# Nanobody substitutions against a bacterial TIR domain-containing protein, trial by trial

Target, a TIR domain-containing protein from bacteria: MIFLSHNHNDKGIIEPIAIRLADIFGQDQVFYDSWSMQPGDGIIDKMNEGLEKTTHFFFFVSANSLKSNMVKMEWQNAIFKASNGKCKVIPVRLDSSSMPAILSQSLYIDLYSNGLDASIGQMVNVIQGNSTFSSSNNVFSNLTFELTQKSENELEIKIAANYYLEPIPNFLILVDNEDGELKFELPNENMFVGGFNKGVPLNNGRVVNAQLMRAPRGITPTIPLRILMKKTDGVDFKFIGVLHQTSEEEYQPIPIKQ

Starting design, a nanobody numbered sequentially along its chain: QVQLQESGGGLVQAGGSLRLSCAASGTIFRDYDMGWYRQAPGKERELVASISITDVTYYADSVKGRFTISRDNAKNTVYLQMNSLKPEDTAVYYCAVDLDISVGRRRGPNYWGQGTQVTVSS

This is the structural model for those sequences.
Amino acid sequence: MIFLSHNHNDKGIIEPIAIRLADIFGQDQVFYDSWSMQPGDGIIDKMNEGLEKTTHFFFFVSANSLKSNMVKMEWQNAIFKASNGKCKVIPVRLDSSSMPAILSQSLYIDLYSNGLDASIGQMVNVIQGNSTFSSSNNVFSNLTFELTQKSENELEIKIAANYYLEPIPNFLILVDNEDGELKFELPNENMFVGGFNKGVPLNNGRVVNAQLMRAPRGITPTIPLRILMKKTDGVDFKFIGVLHQTSEEEYQPIPIKQ
Amino acid sequence: QVQLQESGGGLVQAGGSLRLSCAASGTIFRDYDMGWYRQAPGKERELVASISITDVTYYADSVKGRFTISRDNAKNTVYLQMNSLKPEDTAVYYCAVDLDISVGRRRGPNYWGQGTQVTVSS
Repeated sequence: MIFLSHNHNDKGIIEPIAIRLADIFGQDQVFYDSWSMQPGDGIIDKMNEGLEKTTHFFFFVSANSLKSNMVKMEWQNAIFKASNGKCKVIPVRLDSSSMPAILSQSLYIDLYSNGLDASIGQMVNVIQGNSTFSSSNNVFSNLTFELTQKSENELEIKIAANYYLEPIPNFLILVDNEDGELKFELPNENMFVGGFNKGVPLNNGRVVNAQLMRAPRGITPTIPLRILMKKTDGVDFKFIGVLHQTSEEEYQPIPIKQ
Repeated sequence: QVQLQESGGGLVQAGGSLRLSCAASGTIFRDYDMGWYRQAPGKERELVASISITDVTYYADSVKGRFTISRDNAKNTVYLQMNSLKPEDTAVYYCAVDLDISVGRRRGPNYWGQGTQVTVSS
């Protein structure tokens, strides 16, 4: 059971997290707000029932939550359970507020500095027991890609959203091929927006070429995006990887799925 | 836990050859790009060679034509064959996994080895 301890005034930030964790682990595994409540249920009784079953307690730290007696009672009970090895307590920073001293002794998830997608990746890793907090790169990703050689001159890239809708359908296909060696198509779409970009500097100091691909729709768990790369005889595919746009000027790699 | 262990460094005369090896424990080896970085005293660590998940290779201009990167996924091992070595190749060489191929916010490779010293004498 995953418990998301937060103040009601922070609900706008927490609800997207709860929905995404519920899509990954199941709604019955996530205690958030009124999801487990039915008409006639007592709020305190449901909170105590959820805390008793909790294996991972996420405390969302903000000015709002630090002033809440309900939230304080929740994380104080979770700390008691954690002292017996029955629960992990994971602070998640929402703003510049200081954490309670007992919680600041361990690593925390910094949503305020690192953003939503990175923080969800860290939460998933902690829930799955994949060790300490780390960079979100290639540890958890909603998006993955697969490569399929369709023919000698055709390589398909399938981009899948494994858990929830990805609304930003903007990708860079990284290659060492020269301009004119490859043609890119979306076989299941009428069009895409983009072009071949030469001399793209990567953060590791490499300079590569890239095809910008802006699909006409988001990526859903039921409808992946298929990209077909074509070449002529005598040309090799020099495929490097797939980047997804995570902000206005930022592209991050998505992992290959076997 | 992923652990990276370099070997094959040492002292060699200019014009000689060395082969560096990096053995990885775990199963993530084939799903990531891999590479070799080097750091000479007082200099920043630089990417020397990399190999992509589809075996596309990259070499820094200073080593192109002299160094060859390869990997053996069955042994979870990446290799750097260094030929025609020069004194300016003297550095600590680091194996890295999950290289930073991103654009914009830098984060660095997720996994590093301990490093192996290569010294090229005149």

Every structure and every outcome below is computed; nobody has measured whether these designs bind.

## Trial 1: Asp31 to Arg and Arg107 to Pro

This trial changes Asp31 in CDR1 to Arg and Arg107 in CDR3 to Pro, and the pair scores below the baseline, which stays the starting design. In that design, Asp31 packs against the target's Ile256 and hydrogen-bonds to Gln258. Arg31 still finds partners there, packing on Pro255 and Gln258 and hydrogen-bonding to the backbone of Ile256. The clearer loss is at position 107, where Arg hydrogen-bonds to the target's Gln252 and Pro only packs on Asn203. Pro has no side-chain group that can hydrogen-bond, which may be part of the cost. The pose also shifts, so the two substitutions can't be separated.

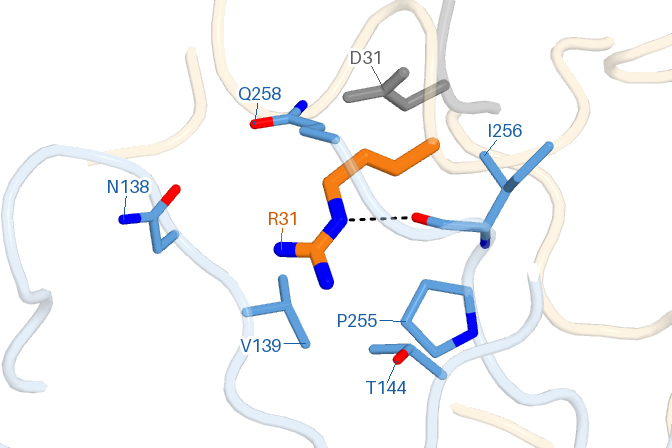
Asp31 to Arg, with the old side chain in gray, the new one in orange and target residues, including Pro255, Ile256 and Gln258, in blue. The close-ups each come from a single predicted structure, whose polar contacts are dashed; the text goes by what most predictions agree on, which may be fewer bonds.

## Trial 2: Ile53 to Leu and Tyr58 to Arg

Here two CDR2 residues change, Ile53 to Leu and Tyr58 to Arg. The result scores far below the baseline, so neither is kept. Ile53 sits against the target's Phe145 and Ile256, a greasy patch, while Tyr58 lays its ring on Arg206. The model doesn't settle on a trustworthy pose for the variant, so there are no new contacts to read. A likely contributor is charge: Arg58 would put a positive side chain where Tyr had met the target's own positive Arg206. Leu53 is the milder change on paper, but this trial can't clear it.

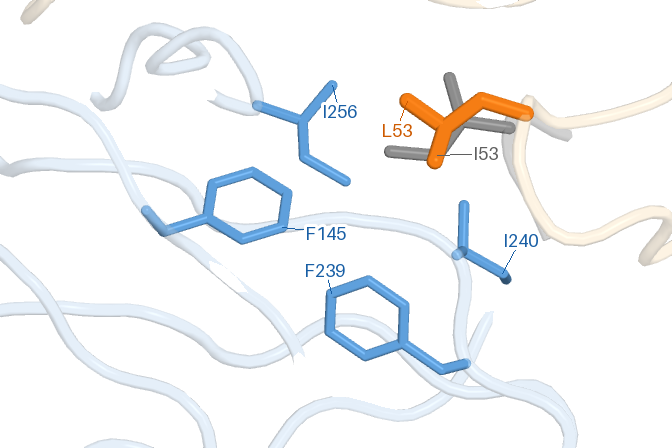
Ile53 to Leu, with the variant laid onto the earlier design's pose, near target residues Phe145, Phe239, Ile240 and Ile256.

## Trial 3: Tyr32 to Asn and Gly104 to Pro

Tyr32 in CDR1 becomes Asn, and Gly104 in CDR3 becomes Pro. Together they score far below the baseline, which is still the starting design. Tyr32 has no steady contact with the target at this stage. Gly104 does, through a hydrogen bond from its backbone to the target's Asn203. Once again the variant has no pose worth trusting. Pro is rigid and lacks the backbone NH that Gly has, so it is plausibly a poor fit in a loop that works through its backbone, though the Tyr32 substitution may share the blame.

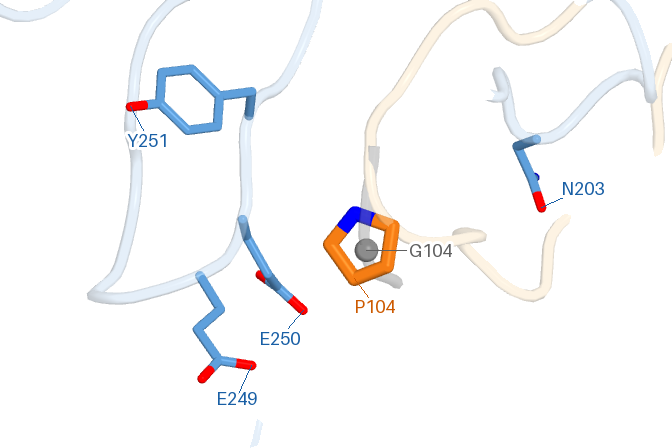
Gly104 to Pro, beside target residues Asn203, Glu249, Glu250 and Tyr251.

## Trial 4: Ile53 to Val and Arg106 to His

Ile53 in CDR2 is trimmed to Val, and Arg106 in CDR3 becomes His. This pair scores above the baseline, and both substitutions are carried forward. Val53 keeps its packing on the target's Ile256 but gives up Phe145. The larger change is at 106: Arg packs on Asn203, whereas His packs on Glu250, hydrogen-bonds to it through its side chain, and makes backbone hydrogen bonds to Glu250 and Gln252. His is a polar ring that suits an acidic neighbor, which may explain part of the gain.

The pose shifts too. Arg30 now makes a backbone hydrogen bond to Gln258, Asp31 pairs backbone to backbone with Ile256, and Tyr32 packs on Pro255. In exchange, Ile101 loses Leu243 and Asp100 loses one backbone hydrogen bond to Asn204. The trial doesn't show which substitution matters more.

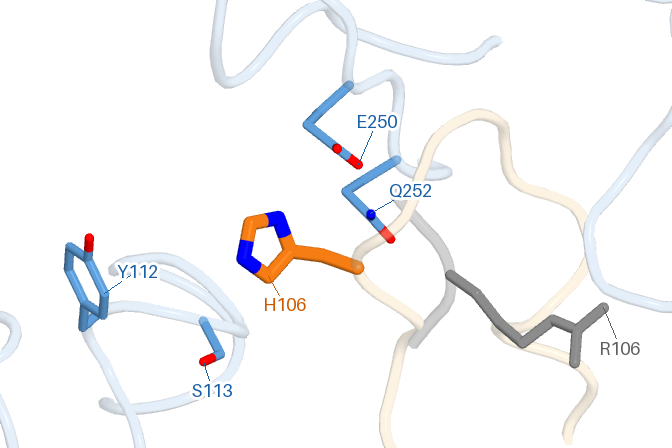
Arg106 to His, with the old binder laid onto the new pose, near target residues Glu250 and Gln252.

## Trial 5: Asp31 to Tyr and Arg107 to Glu

Positions 31 and 107 change again, this time Asp31 to Tyr and Arg107 to Glu. The variant scores far below the new baseline and is dropped. In that baseline, Asp31 pairs with the target's Ile256 through its backbone, and Arg107 packs on Asn203 while its side chain hydrogen-bonds to the Asn203 backbone. The model can't place the variant with confidence. Glu107 reverses the charge of a side chain in use, a reasonable suspect, but bulky Tyr31 could be equally to blame.

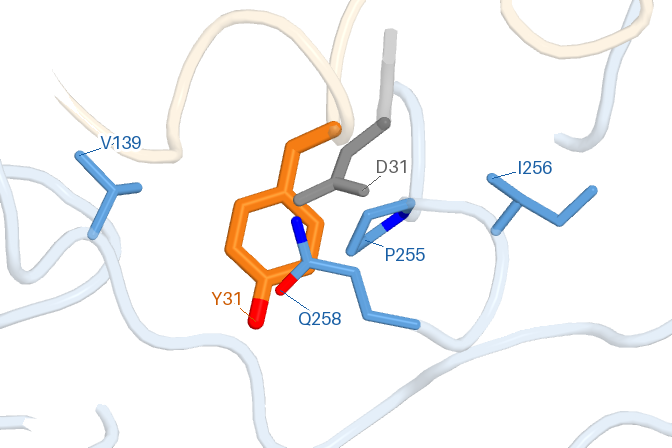
Asp31 to Tyr, near target residues Val139, Pro255, Ile256 and Gln258.

## Trial 6: Tyr32 to Val and His106 to Arg

Tyr32 in CDR1 becomes Val, and His106 goes back to Arg. The pair scores far below the baseline. Tyr32 had been packing on the target's Pro255, and Val32 finds no steady contact. Arg106 returns to Asn203, giving up everything His106 had made with Glu250 and Gln252. The pose moves as well, costing the backbone bonds from Arg30 to Gln258 and from Asp31 to Ile256, while Ile101 and Val103 gain packing on Leu243. Val is smaller than Tyr and has no ring, which probably leaves Pro255 uncovered.

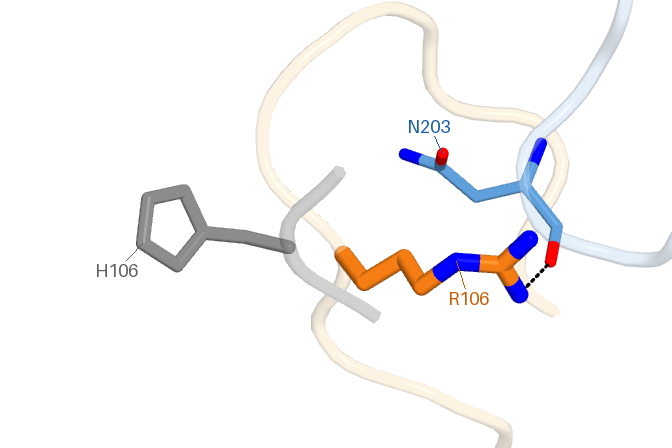
His106 to Arg, with the old binder laid onto the new pose, near target residue Asn203.

## Trial 7: Arg30 to Lys and Tyr58 to Leu

Arg30 in CDR1 becomes Lys, and Tyr58 in CDR2 becomes Leu. This one scores far below the baseline, and both original residues stay. Arg30 packs on the target's Gln258 and also reaches it with a backbone hydrogen bond; Tyr58 packs on Arg206. No reliable pose comes out for the variant. Arg to Lys keeps the positive charge, so the loss of the aromatic ring at 58 is the likelier problem. That is an inference, since the two were not tried apart.

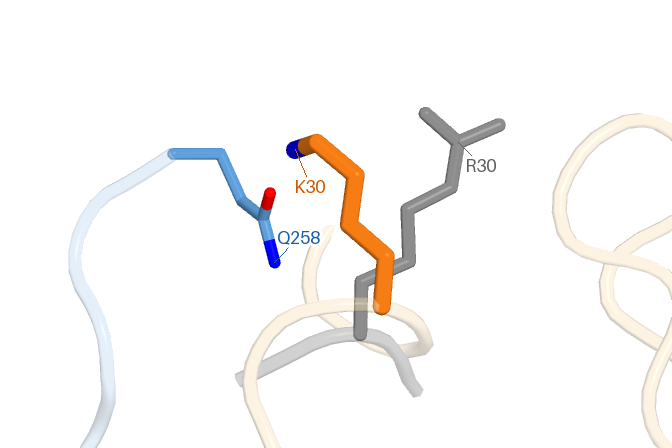
Arg30 to Lys, with the variant laid onto the earlier design's pose, near target residue Gln258.

## Trial 8: Ile101 to Trp and His106 to Arg

Ile101 in CDR3 is enlarged to Trp, and His106 again becomes Arg. The outcome scores far below the baseline. Ile101 packs on the target's Leu174, Leu202 and Pro253. Trp101 keeps Leu202 and Pro253, adds Arg206 and Ile240, and loses Leu174. Arg106 lands on Asn203, as before, and the Glu250 contacts vanish. Across the shifted pose, the CDR1 contacts of Arg30, Asp31 and Tyr32 with Gln258, Ile256 and Pro255 weaken or disappear. Trp may simply be too large for the space Ile fills, even though it touches more residues.

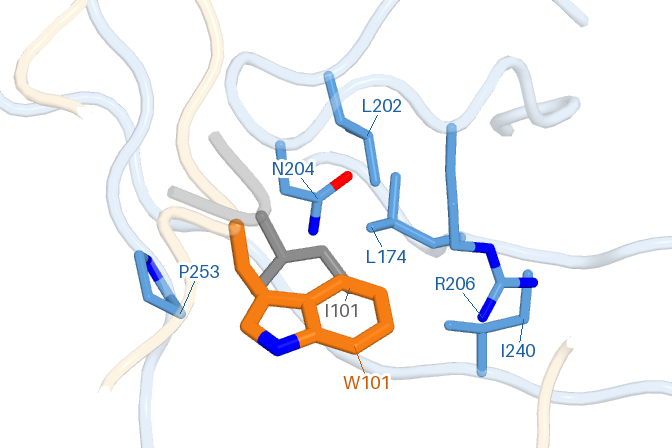
Ile101 to Trp, near target residues Leu174, Leu202, Arg206, Ile240 and Pro253.

## Trial 9: Asp98 to Arg and Leu99 to Ile

Two neighbors in CDR3 change, Asp98 to Arg and Leu99 to Ile, and the variant scores far below the baseline. Asp98 hydrogen-bonds to the target's Asn204, while Leu99 has only slight contact with Gln252 and Pro253. The prediction offers no dependable pose to compare. Asp98 to Arg swaps a short negative side chain for a long positive one, by far the more drastic change, so it is the likelier cause.

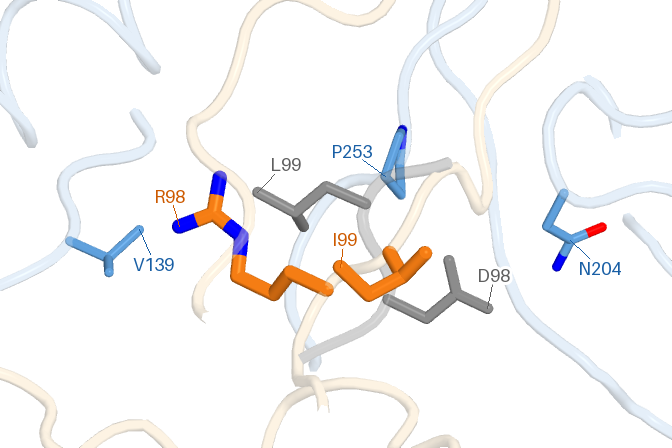
Asp98 to Arg and Leu99 to Ile, with the variant laid onto the earlier design's pose, near target residues Val139, Asn204 and Pro253.

## Trial 10: Ser52 to Leu and Asp100 to Gly

Ser52 in CDR2 becomes Leu, and Asp100 in CDR3 becomes Gly. They score far below the baseline. Ser52 hydrogen-bonds through its side chain to the backbone of the target's Phe239 and packs on Ile240. Asp100 pairs through its backbone with Asn203 and Asn204 and packs on both. The variant's pose is too uncertain to interpret. Leu can't make the hydrogen bond that Ser makes, and Gly has no side chain to pack, so either could hurt.

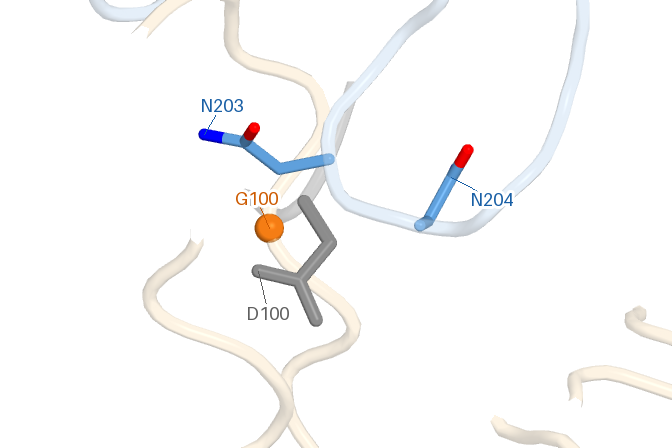
Asp100 to Gly, near target residues Asn203 and Asn204.

## Trial 11: Val53 to Ile and Ile101 to Ala

Val53 returns to Ile, and Ile101 shrinks to Ala. The pair scores below the baseline, so Val53 and Ile101 remain. Ile53 recovers its packing on the target's Phe145 and keeps Ile256. Ala101, however, makes only faint contact with Leu202, Asn204, Leu243 and Pro253, where Ile101 had packed firmly on Leu174, Leu202 and Pro253. Framework residue Leu47 also loses Arg206. The small Ala side chain probably leaves the greasy patch underfilled, and the regained Phe145 contact doesn't make up for it.

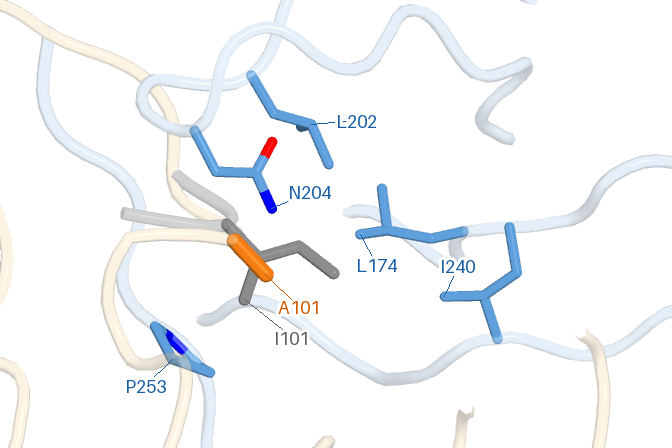
Ile101 to Ala, near target residues Leu174, Leu202, Asn204, Ile240 and Pro253.

## Trial 12: Asp31 to Glu and Asp100 to Asn

Asp31 in CDR1 becomes Glu, and Asp100 in CDR3 becomes Asn. This variant scores above the baseline, and both substitutions are carried forward. Glu31 keeps the backbone pairing with the target's Ile256, and Asn100 keeps both its pairing with and its packing on Asn203 and Asn204. Elsewhere contacts are actually lost: Ile101 gives up Leu174 and Pro253, and His106 gives up its backbone hydrogen bond to Gln252. The contacts therefore don't explain the gain. What can be said is that both substitutions are close in size to the originals and leave the local contacts intact.

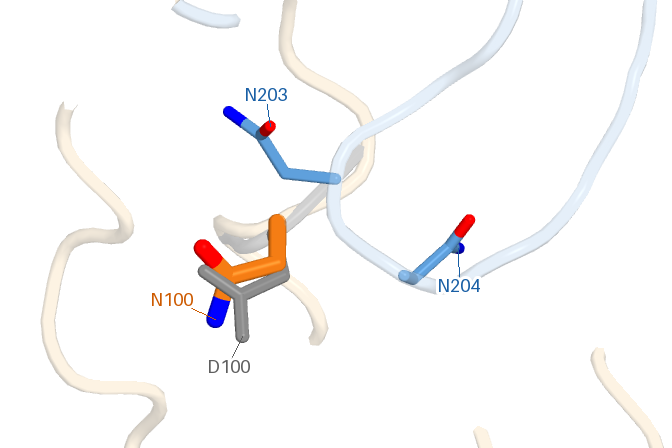
Asp100 to Asn, near target residues Asn203 and Asn204.

## Trial 13: Val56 to Thr and His106 to Lys

Val56 in CDR2 becomes Thr, and His106 becomes Lys. The pair scores far below the baseline. Thr56 trades packing on the target's Lys238 for packing on Phe239 and a side-chain hydrogen bond to its backbone, which looks like a fair exchange. Lys106 packs on Asn203, just as Arg106 did, and loses Glu250. Arg105 picks up a salt bridge with Glu250, but CDR1 loses the contacts of Ile28 with Val139, Glu31 with Ile256 and Tyr32 with Pro255. The long, flexible Lys seems a poor stand-in for the His ring.

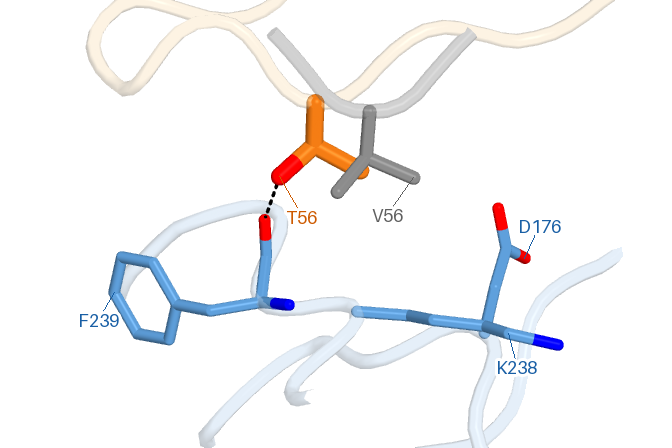
Val56 to Thr, near target residues Asp176, Lys238 and Phe239.

## Trial 14: Ser52 to Ile and Val103 to Ile

Ser52 in CDR2 becomes Ile, and Val103 in CDR3 becomes Ile as well. The result scores far below the baseline, which is unchanged. Ser52 holds the backbone of the target's Phe239 with its side chain, and Val103 pairs backbone to backbone with Tyr251 while packing on it. The model finds no convincing arrangement for the variant. Ile at 52 can't hydrogen-bond through its side chain, a plausible cost; the extra bulk at 103 may add to it.

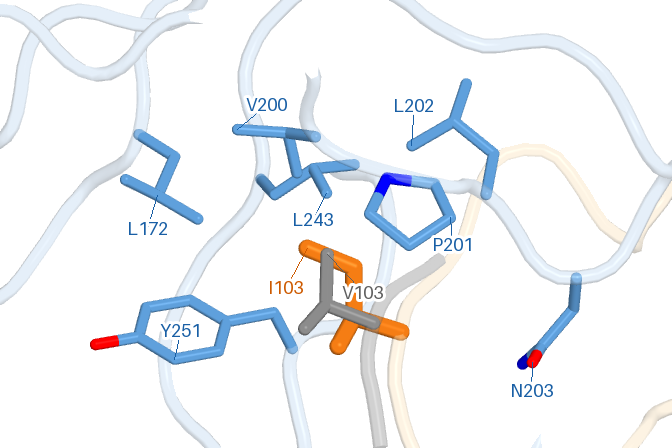
Val103 to Ile, near target residues including Leu202, Asn203, Leu243 and Tyr251.

## The overall best design

The best design is the one from trial 12. It differs from the start by Asp31 to Glu, Ile53 to Val, Asp100 to Asn and Arg106 to His, and it scores far above it.

Final design: QVQLQESGGGLVQAGGSLRLSCAASGTIFREYDMGWYRQAPGKERELVASISVTDVTYYADSVKGRFTISRDNAKNTVYLQMNSLKPEDTAVYYCAVDLNISVGRHRGPNYWGQGTQVTVSS

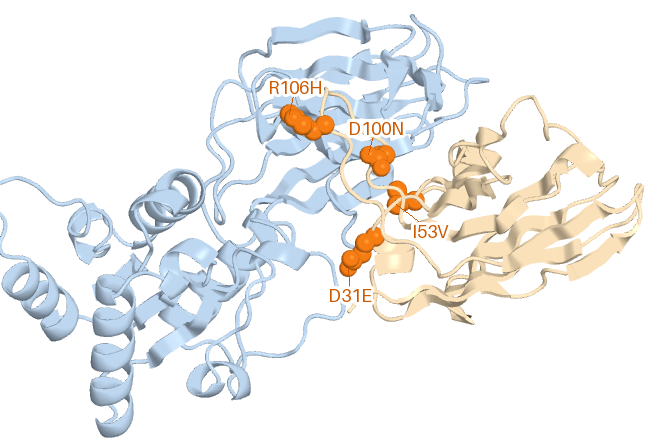
The whole final complex, with the target in pale blue, the binder in pale orange and the side chains that differ from the start as orange spheres.

## What this target wants from a binder

The predictions favor a CDR3 that runs along the target's Asn203, Asn204, Glu250 and Tyr251, largely through backbone hydrogen bonds. Asn suits position 100, Val103 and Gly104 are best left alone, and Pro at 104 or Ile at 103 is worth avoiding, though each was tried only alongside another substitution. Position 106 gives the most consistent signal: His meets Glu250, while Arg and Lys fall back to Asn203, and each return to a long positive side chain scores far below. Position 101 wants a mid-sized greasy side chain, since Ala and Trp both lose ground in their pairs. Arg107 and Asp98 look worth keeping as well.

In CDR2, a small hydroxyl side chain at 52 reaches the Phe239 backbone, and greasy replacements there do badly. Tyr58 should stay aromatic over Arg206. Val53 is part of a better pair, but its own share is unproven.

In CDR1, a short acidic residue at 31 is favored over Arg or Tyr, and Tyr32 is favored over Asn or Val once it covers Pro255. Because every trial changes two residues, these are leanings to test one substitution at a time.